The target is a helix-turn-helix domain-containing protein from an unclassified Polynucleobacter, a member of a fold family best known for binding DNA. The sequence used may be one domain of a larger protein.

Target sequence: MSKLPILGSLPKIQSFCEYSQSMDKEVSLKLSGLLFAINDHYINHLIRIYHLFEGDIECCIVLGEIAHYNARNVFSELTQERVMLSEFTSKFRGSNAHSISLSTGMPRETVRRKILKLEEMGYVEQDEKKQLRITHLPSIEFEDFSKESLELFMGLVKRLKKQDYL

The binder is a 78-residue helical minibinder.

Starting design: MSPEVIMFLIMYTKNPEKTEAIVKAYDSGDKERARELVKELIEDHPNLLDSLFILAEFLEDKEEFMEFLNKVREEVNS

This is the structural model for those sequences.
């Protein structure tokens, strides 16, 4: 319950309840505006992914899981820092069909089909321990997509900071 | 070299040997060697330098890294 008085300087608010609801409504609208901006960015990014993979978003998810697992392992080797996957995100579990299925919730058989497709495209290969590794081809073919993704995200961050959301 | 840049180079280039060489040269103060290696990566990754400039704007102690990148850009354009 607001403790604000009934004032003529707020003439469209005839009661304490109406004034309090007006203030709550403004806060709710600001939070909705933030959520809209964040979701608008994610939806656009998903649409860009959708077109990049010709509608096969599951293939993109599987490729991303493999790439991120590989990158963490390389980072740990180069910096000699142990990066615990659970400390950053639960999505960095492993580089095989079973681990990817657990991480994503996709059925194992679906994950296996996407891995085969990625191998046929030349994006993924298996090492001698049968662990999945990303090849260099995606980094070449997706270079413009990756640059645009970075630009769009950093642009969002700058706009949110300018508008005092961050 | 900041962890953000190291992870970016790993993800973007998929070239761990050159990434390691760049990081070692940069951190030891051999900026000339580091620039040479970055220019080699640019041959396969033409948007690499622009992307690094975008990332650099958000680093906490960006001035040294921005100077490094400016020098690479000058050398590429000469």
């Amino acid at each position: 319950m607001s403790k604000l008085p009934i004032l003529g300087s707020l003439p469209k608010i005839q009661s304490f309840c109406e004034y309090s609801q007006s203030m709550d409504k403004e806060v709710s609208l600001k939070l909705s505006g933030l959520l809209f901006a964040i979701n608008d960015h994610y939806i656009n990014h998903l649409i860009r992914i959708y077109h990049l993979f010709e509608g096969d978003i599951e293939c993109c998810i599987v490729l991303g899981e493999i790439a991120h697992y590989n990158a963490r392992n390389v980072f740990s080797e180069l910096t000699q820092e142990r990066v615990m996957l659970s400390e950053f995100t639960s999505k960095f579990r492993g580089s095989n069909a079973h681990s990817i299925s657990l991480s994503t919730g996709m059925p194992r058989e679906t994950v296996r089909r996407k891995i085969l497709k990625l191998e046929e495209m030349g994006y993924v290969e298996q090492d001698e321990k049968k662990q999945l590794r990303i090849t260099h081809l995606p980094s070449i073919e997706f270079e413009d997509f990756s640059k645009e993704s970075l630009e769009l995200f950093m642009g969002l961050v700058k706009r949110l900071k300018k508008q005092d959301y961050l | 070299m900041s962890p953000e840049v190291i992870m970016f180079l790993i993800m973007y280039t998929k070239n761990p040997e050159k990434t390691e060489a760049i990081v070692k040269a940069y951190d030891s103060g051999d900026k000339e060697r580091a620039r040479e290696l970055v220019k080699e990566l640019i041959e396969d990754h033409p948007n690499l330098l622009d992307s690094l400039f975008i990332l650099a704007e958000f680093l906490e102690d960006k001035e040294e890294f921005m100077e490094f990148l400016n020098k690479v850009r000058e050398e590429v354009n000469s």

All the structures and outcomes here are computed, and no experiment stands behind any of them.

The starting design lays its first helix over a greasy patch of the target. Binder residues P3, I6, M7 and I10 meet target F75, with A71, V74, L78 and T79 close by. At the end of that helix, Y12 hydrogen-bonds to target E143, and K14 sits by I134, H136 and S139. Binder helix 4 lies along a more charged target helix: N47 contacts E143, D144 and K147, D50 pairs with K147, I54 covers L150, E151 and M154, and E57 pairs with K158. This design is the first baseline, and each round is compared with the best design so far.

The first round combines I to H at position 6, Y to K at position 12, D to Q at position 44 and E to K at position 57. I6 rests on target F75 and T79, Y12 bonds to E143 and lies against S146, D44 only grazes I140 and E143, and E57 holds its salt bridge with K158. According to the prediction, this variant binds the target worse than the baseline, which stays as it was. The model gives no reliable pose, so new contacts can't be read. One likely contributor is the edit at 57, which sets a positive charge facing K158 where there was a negative one, but four edits came together and none can be singled out.

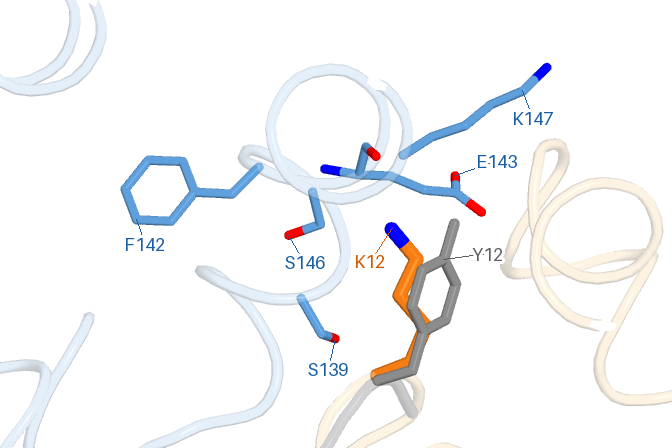
Close-up of Y to K at position 12, laid onto the earlier design's pose, with the old side chain gray, the new one orange and target residues S139, F142, E143, S146 and K147 blue. The close-ups each come from a single predicted structure, whose polar contacts are dashed; only those that persist from model to model count as bonds in the text.

The next round makes I to L at position 10, K to G at position 14, D to E at position 27 and D to E at position 44. I10 sits among target A71, V74, F75 and L78. K14 lies on I134, H136 and S139, and its backbone bonds to H136. D27 has no lasting contact with the target, and D44 has only a marginal one. When these edits are modeled together, the complex is predicted to be stabilized, and the variant becomes the baseline. L10 now reaches V74, F88 and F92, while G14 keeps the backbone bond to H136. I6 gains L78 and F88 and M7 gains V74, though P3 leaves F75 and M11 leaves H68 and A71. The first helix has probably resettled on the hydrophobic patch, but the gain can't be assigned to one edit.

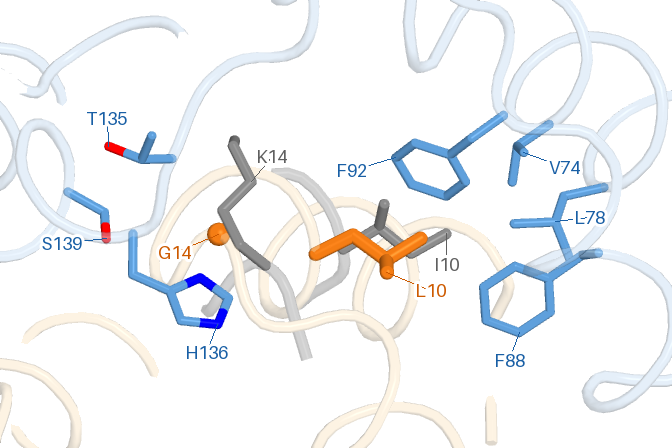
Close-up of I to L at position 10 and K to G at position 14, with target residues V74, L78, F88, F92, T135, H136 and S139.

Now come E to H at position 20, L to K at position 48 and I to V at position 54. In the baseline E20 touches target S86, the backbone of L48 bonds to E143, and I54 lies on L150, E151 and M154. The binder carrying these three edits is predicted to fall far short of the baseline, so they are dropped. No dependable pose emerges. Valine is smaller than isoleucine and may cover less of the L150 and M154 surface, but that alone hardly accounts for so large a drop, and the three edits can't be separated.

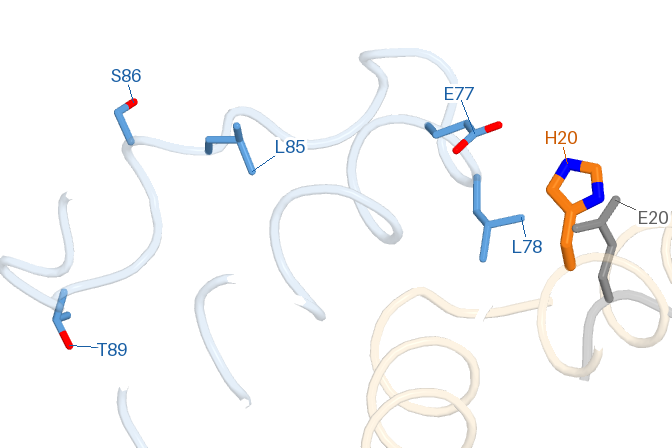
Close-up of E to H at position 20, with target residues E77, L78, L85, S86 and T89.

A single edit follows: H to L at position 45, in the loop before helix 4. H45 sits against target S139, I140 and E143. Following this edit, the complex is predicted to be more stable, and L45 joins the baseline. The leucine touches the same three residues, so the gain probably comes from the character of the side chain: it is more hydrophobic than histidine and suits I140 better. Elsewhere P3 picks up F75 and V83 and I6 regains F75, while I6 gives up F88 and M7 gives up V74 and L78.

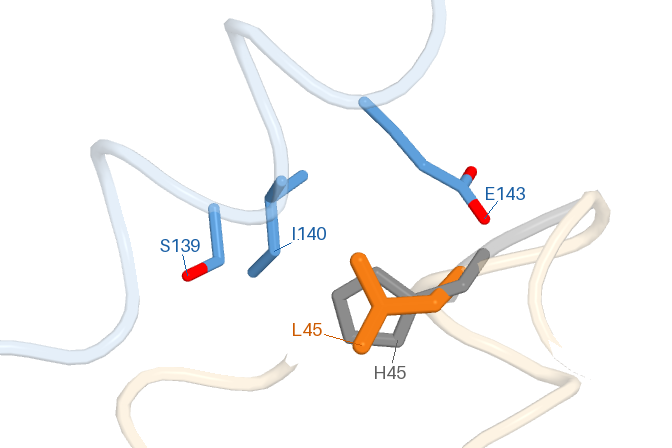
Close-up of H to L at position 45, with target residues S139, I140 and E143.

This round brings L to I at position 10, M to K at position 11, Y to F at position 12 and N to W at position 47. L10 covers target A71, V74 and F75, and M11 lies on A67, H68 and A71. Y12 bonds to E143, rests on S146 and has a backbone bond to S139. N47 bonds to E143 through its backbone and to D144, and touches K147. If the binder takes on all four, its engagement with the target is expected to be badly impaired, and the baseline stands. The pose is not trustworthy enough to show replacement contacts. A plausible factor is the charge that lysine brings to position 11, where methionine had lain on two alanines, but the edits are not tested apart.

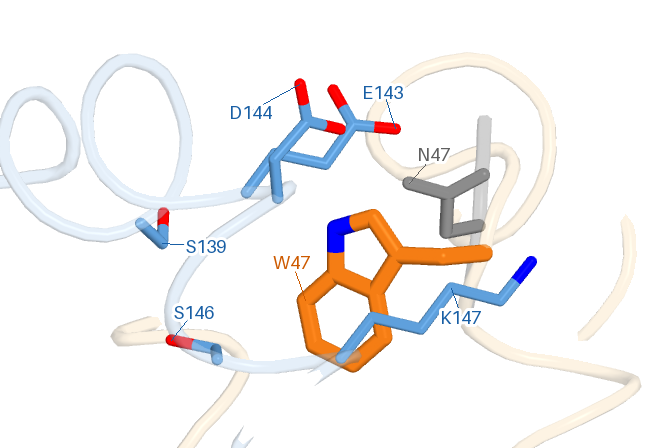
Close-up of N to W at position 47, with target residues S139, E143, D144, S146 and K147.

Next are M to F at position 7, E to D at position 32 and N to E at position 70. M7 lies on target A71, F75 and L85, while E32 and N70 have no steady contact with the target. According to the prediction, this variant binds better than the baseline and replaces it. F7 now rests on H68 and F75, and positions 32 and 70 remain clear of the target. An aromatic ring probably suits a spot beside F75 and H68, though the two distant edits could also contribute.

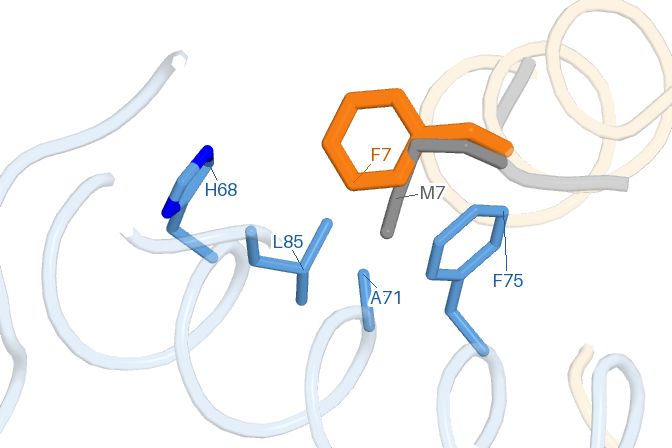
Close-up of M to F at position 7, with target residues H68, A71, F75 and L85.

Two edits share the following round: I to L at position 6 and L to W at position 10. I6 rests on target F75 and L78, and L10 on A71, V74 and F75. When both are modeled, the complex is predicted to be strongly destabilized, and neither is kept. L6 holds only L78. W10 touches N70, A71 and V74 but loses F75, P3 comes away from V83, and N15 loses its contact and hydrogen bond with H136. Tryptophan is probably too bulky for the place leucine fills, although the edit at 6 may share the blame.

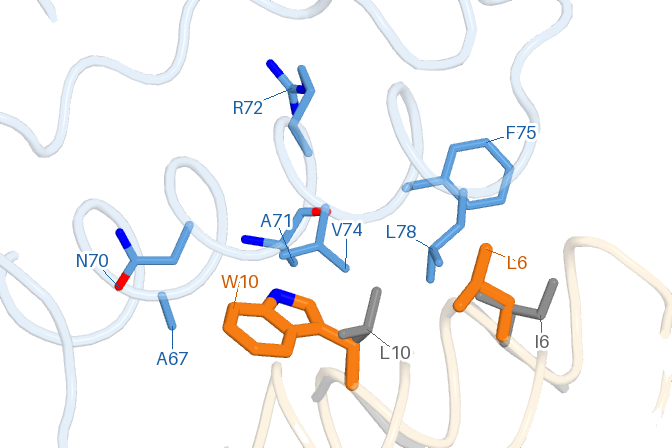
Close-up of L to W at position 10 and I to L at position 6, with target residues A67, N70, A71, R72, V74, F75 and L78.

The edits now are L to Y at position 10, T to F at position 13 and I to F at position 54. L10 covers target A71, V74 and F75, the backbone of T13 bonds to S139, and I54 lies on L150 and E151. The binder carrying them is predicted to perform far worse than the baseline, which is retained. Once more there is no pose to rely on. All three edits put a large ring where a smaller side chain had been, so crowding is a reasonable suspicion, without showing which position suffers most.

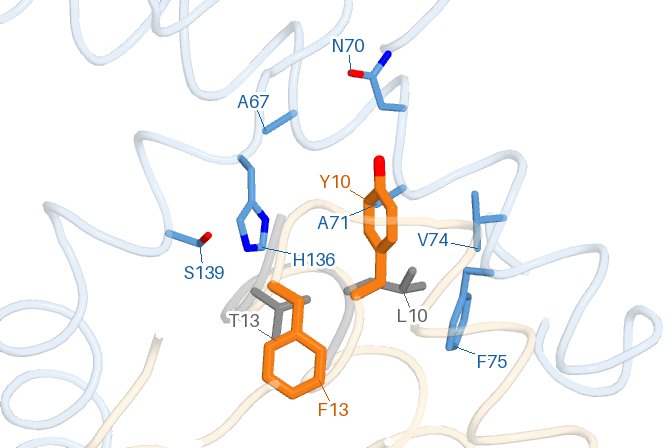
Close-up of L to Y at position 10 and T to F at position 13, with target residues A67, N70, A71, V74, F75, H136 and S139.

Here M to I at position 11 is paired with Y to N at position 12. M11 lies on target A67, H68 and A71, and Y12 bonds to E143, rests on E143 and S146, and has a backbone bond to S139. Following these edits, the complex is predicted to be less stable, and the baseline does not change. I11 keeps all of its predecessor's contacts. N12 keeps the backbone bond but now bonds to S146 instead of E143, and its packing is gone. F8 also leaves L150, and N15 leaves H136. The loss of tyrosine's broad ring is the likelier cause, given how little changes at 11.

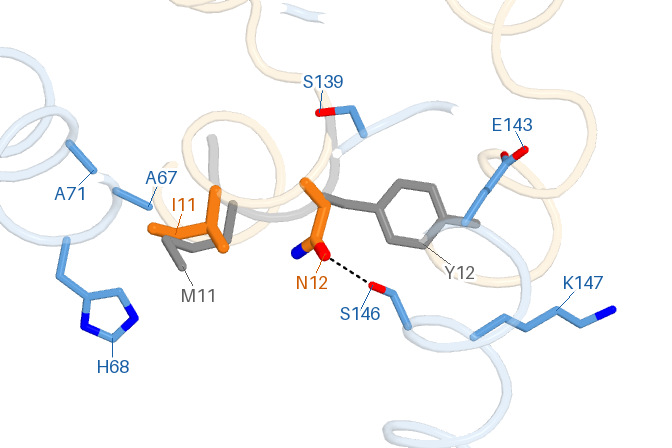
Close-up of M to I at position 11 and Y to N at position 12, with target residues A67, H68, A71, S139, E143, S146 and K147.

Position 6 is then tested alone, with I to V. I6 rests on target F75 and L78. If the binder takes on this edit, its engagement with the target is expected to be about the same, so the baseline keeps I6. V6 holds F75 and L78 and adds T79, while N15 loses its hydrogen bond to H136. Valine is smaller but still hydrophobic, which is probably enough here.

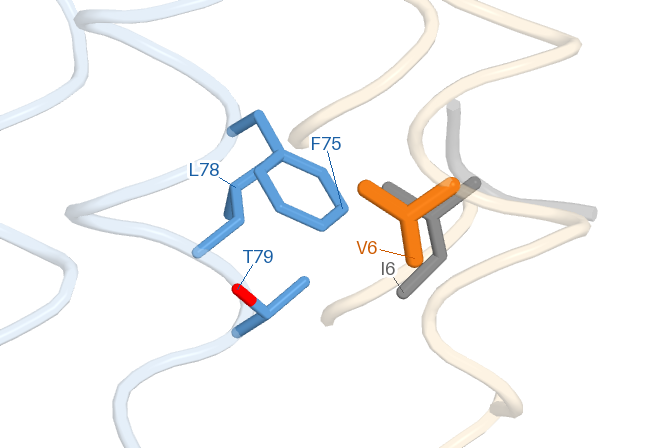
Close-up of I to V at position 6, with target residues F75, L78 and T79.

Two positions change in this round: F to W at position 7 and N to L at position 47. F7 lies on target H68 and F75. N47 has its backbone bond to E143 and a hydrogen bond to D144, and rests on E143 and K147. According to the prediction, this variant binds better than the baseline and takes its place. W7 now covers A71, R72 and F75. L47 keeps the backbone bond and lies on E143, D144 and K147, though the bond to D144 goes, as does the salt bridge between D50 and K147. The larger aromatic surface at 7 may help, but the pair leaves the credit undivided.

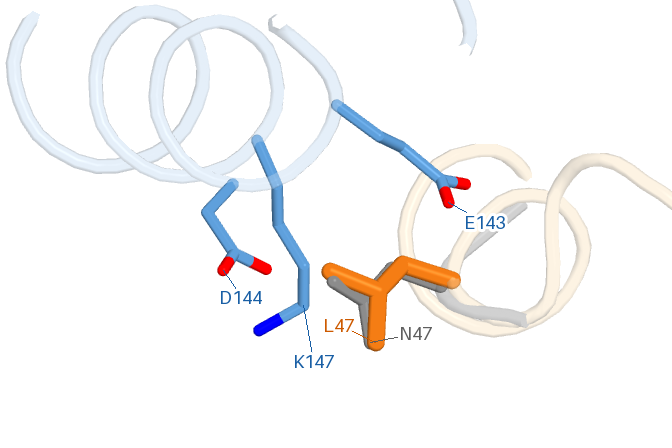
Close-up of N to L at position 47, with target residues E143, D144 and K147.

The loop residue at 45 is revisited with L to H. L45 rests on target S139, I140 and E143. When this edit is modeled, the complex is predicted to be destabilized, and L45 stays. H45 touches the same three residues, but the backbone bonds from Y12 and G14 to S139 disappear and E44 moves off I140. As with the opposite edit earlier, the more polar ring probably suits this spot less than leucine does.

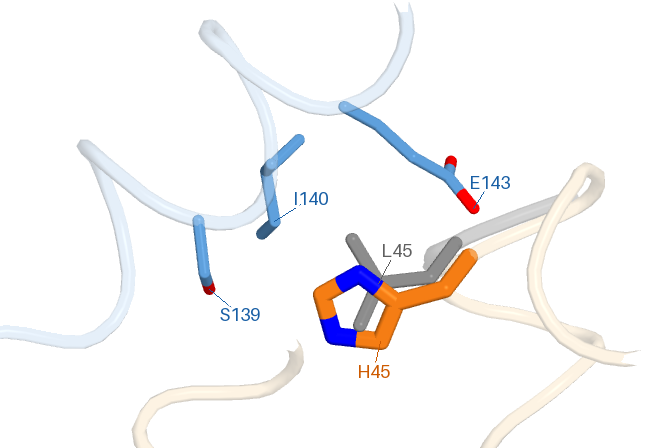
Close-up of L to H at position 45, with target residues S139, I140 and E143.

Another single edit is T to D at position 13. The only contact T13 makes is a backbone hydrogen bond to target S139. The binder carrying D13 is predicted to do far worse than the baseline, and the edit is rejected. The model offers no firm pose, so the contacts don't explain the result. Aspartate is close to threonine in size, which makes its negative charge the likelier problem.

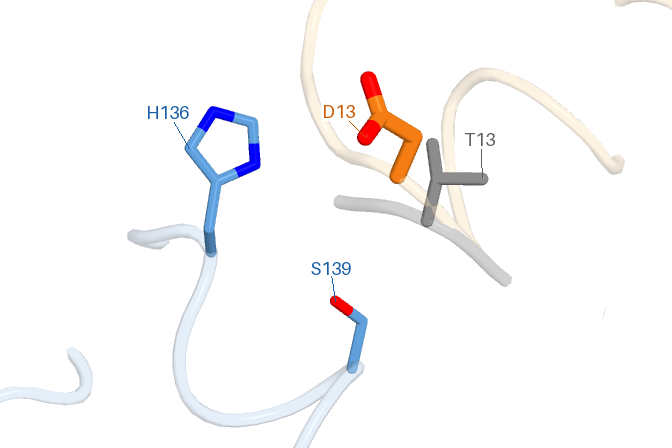
Close-up of T to D at position 13, with target residues H136 and S139.

Position 15 gets N to T. N15 hydrogen-bonds to target H136 and rests against it. Following this edit, the complex is predicted to be about equally stable, and the baseline keeps N15. T15 still touches H136 without the bond. Around it, the backbone of T13 and the side chain of E44 now bond to H136, and L45 leans on it. These new contacts may make up for the lost one.

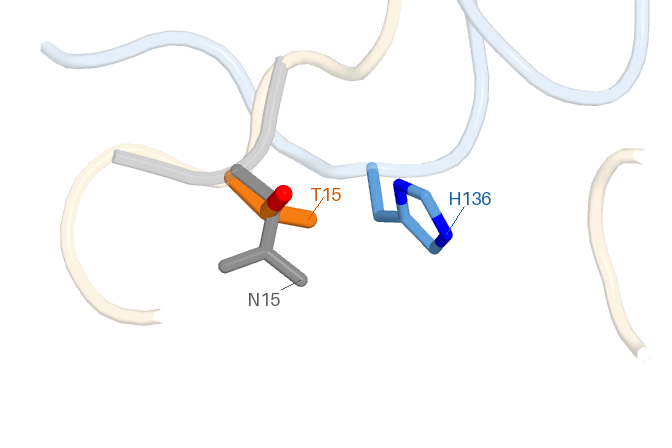
Close-up of N to T at position 15, with target residue H136.

The last round joins F to I at position 8, E to I at position 20 and L to H at position 47. F8 lies on target L150, E20 on L78, and L47 on E143, D144 and K147, with a backbone bond to E143. If the binder takes on these edits, its engagement with the target is expected to be impaired, and the baseline survives. I8 loses the target, while I20 gains V74 beside L78. H47 keeps the backbone bond and bonds to D144, and D50 recovers its salt bridge with K147. The smaller side chain at 8 probably costs the contact with L150, though the share of each edit is unknown.

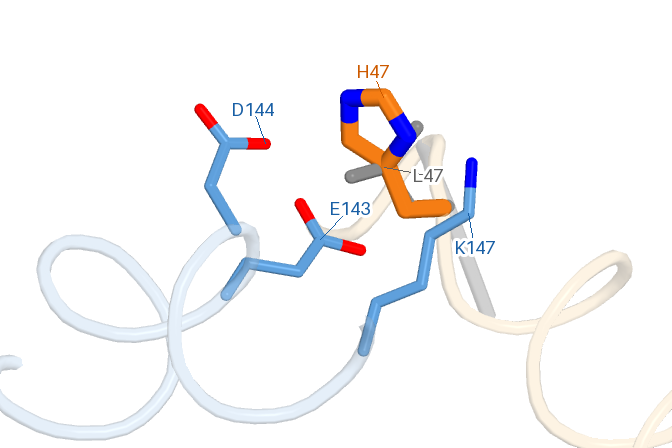
Close-up of L to H at position 47, with target residues E143, D144 and K147.

The overall best is therefore the design with W7 and L47, which also carries L10, G14, E27, D32, E44, L45 and E70. It is predicted to bind far better than the starting design.

Final design: MSPEVIWFLLMYTGNPEKTEAIVKAYESGDKDRARELVKELIEELPLLLDSLFILAEFLEDKEEFMEFLEKVREEVNS

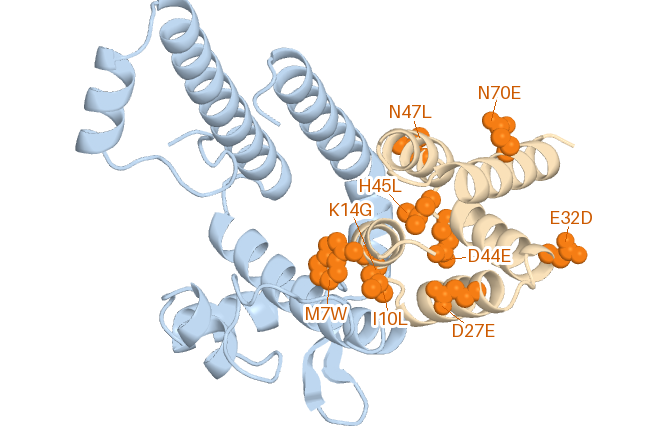
The whole final complex, with the target pale blue, the binder pale orange and the side chains that differ from the start shown as orange spheres.

What the predictions favor is a hydrophobic first helix seated on target A71, V74, F75 and L78. Position 6 needs a modest aliphatic side chain, and valine does about as well as isoleucine. Position 7 seems to favor an aromatic one, phenylalanine and then tryptophan, though both arrived with other edits. Leucine serves well at 10, and the variants with tryptophan or tyrosine there fare far worse, always in company. At 11, an uncharged side chain lying on A67, H68 and A71 looks safest. At 12, tyrosine combines a ring with a bond to E143, and every variant that replaces it is predicted to be worse, though never on its own.

Around target H136 and S139, the binder's turn works largely through its backbone. Aspartate at 13 is the clearest thing to avoid, while 15 accepts asparagine or threonine. Position 45 has the best-supported lesson: leucine is favored over histidine in both directions, each time as a lone edit. Along the charged target helix, leucine at 47 looks favorable over E143, D144 and K147, and isoleucine at 54 is worth keeping over L150, E151 and M154, both with the doubt that comes from grouped edits. Near K158, a negative or neutral side chain is a more sensible choice than another positive charge.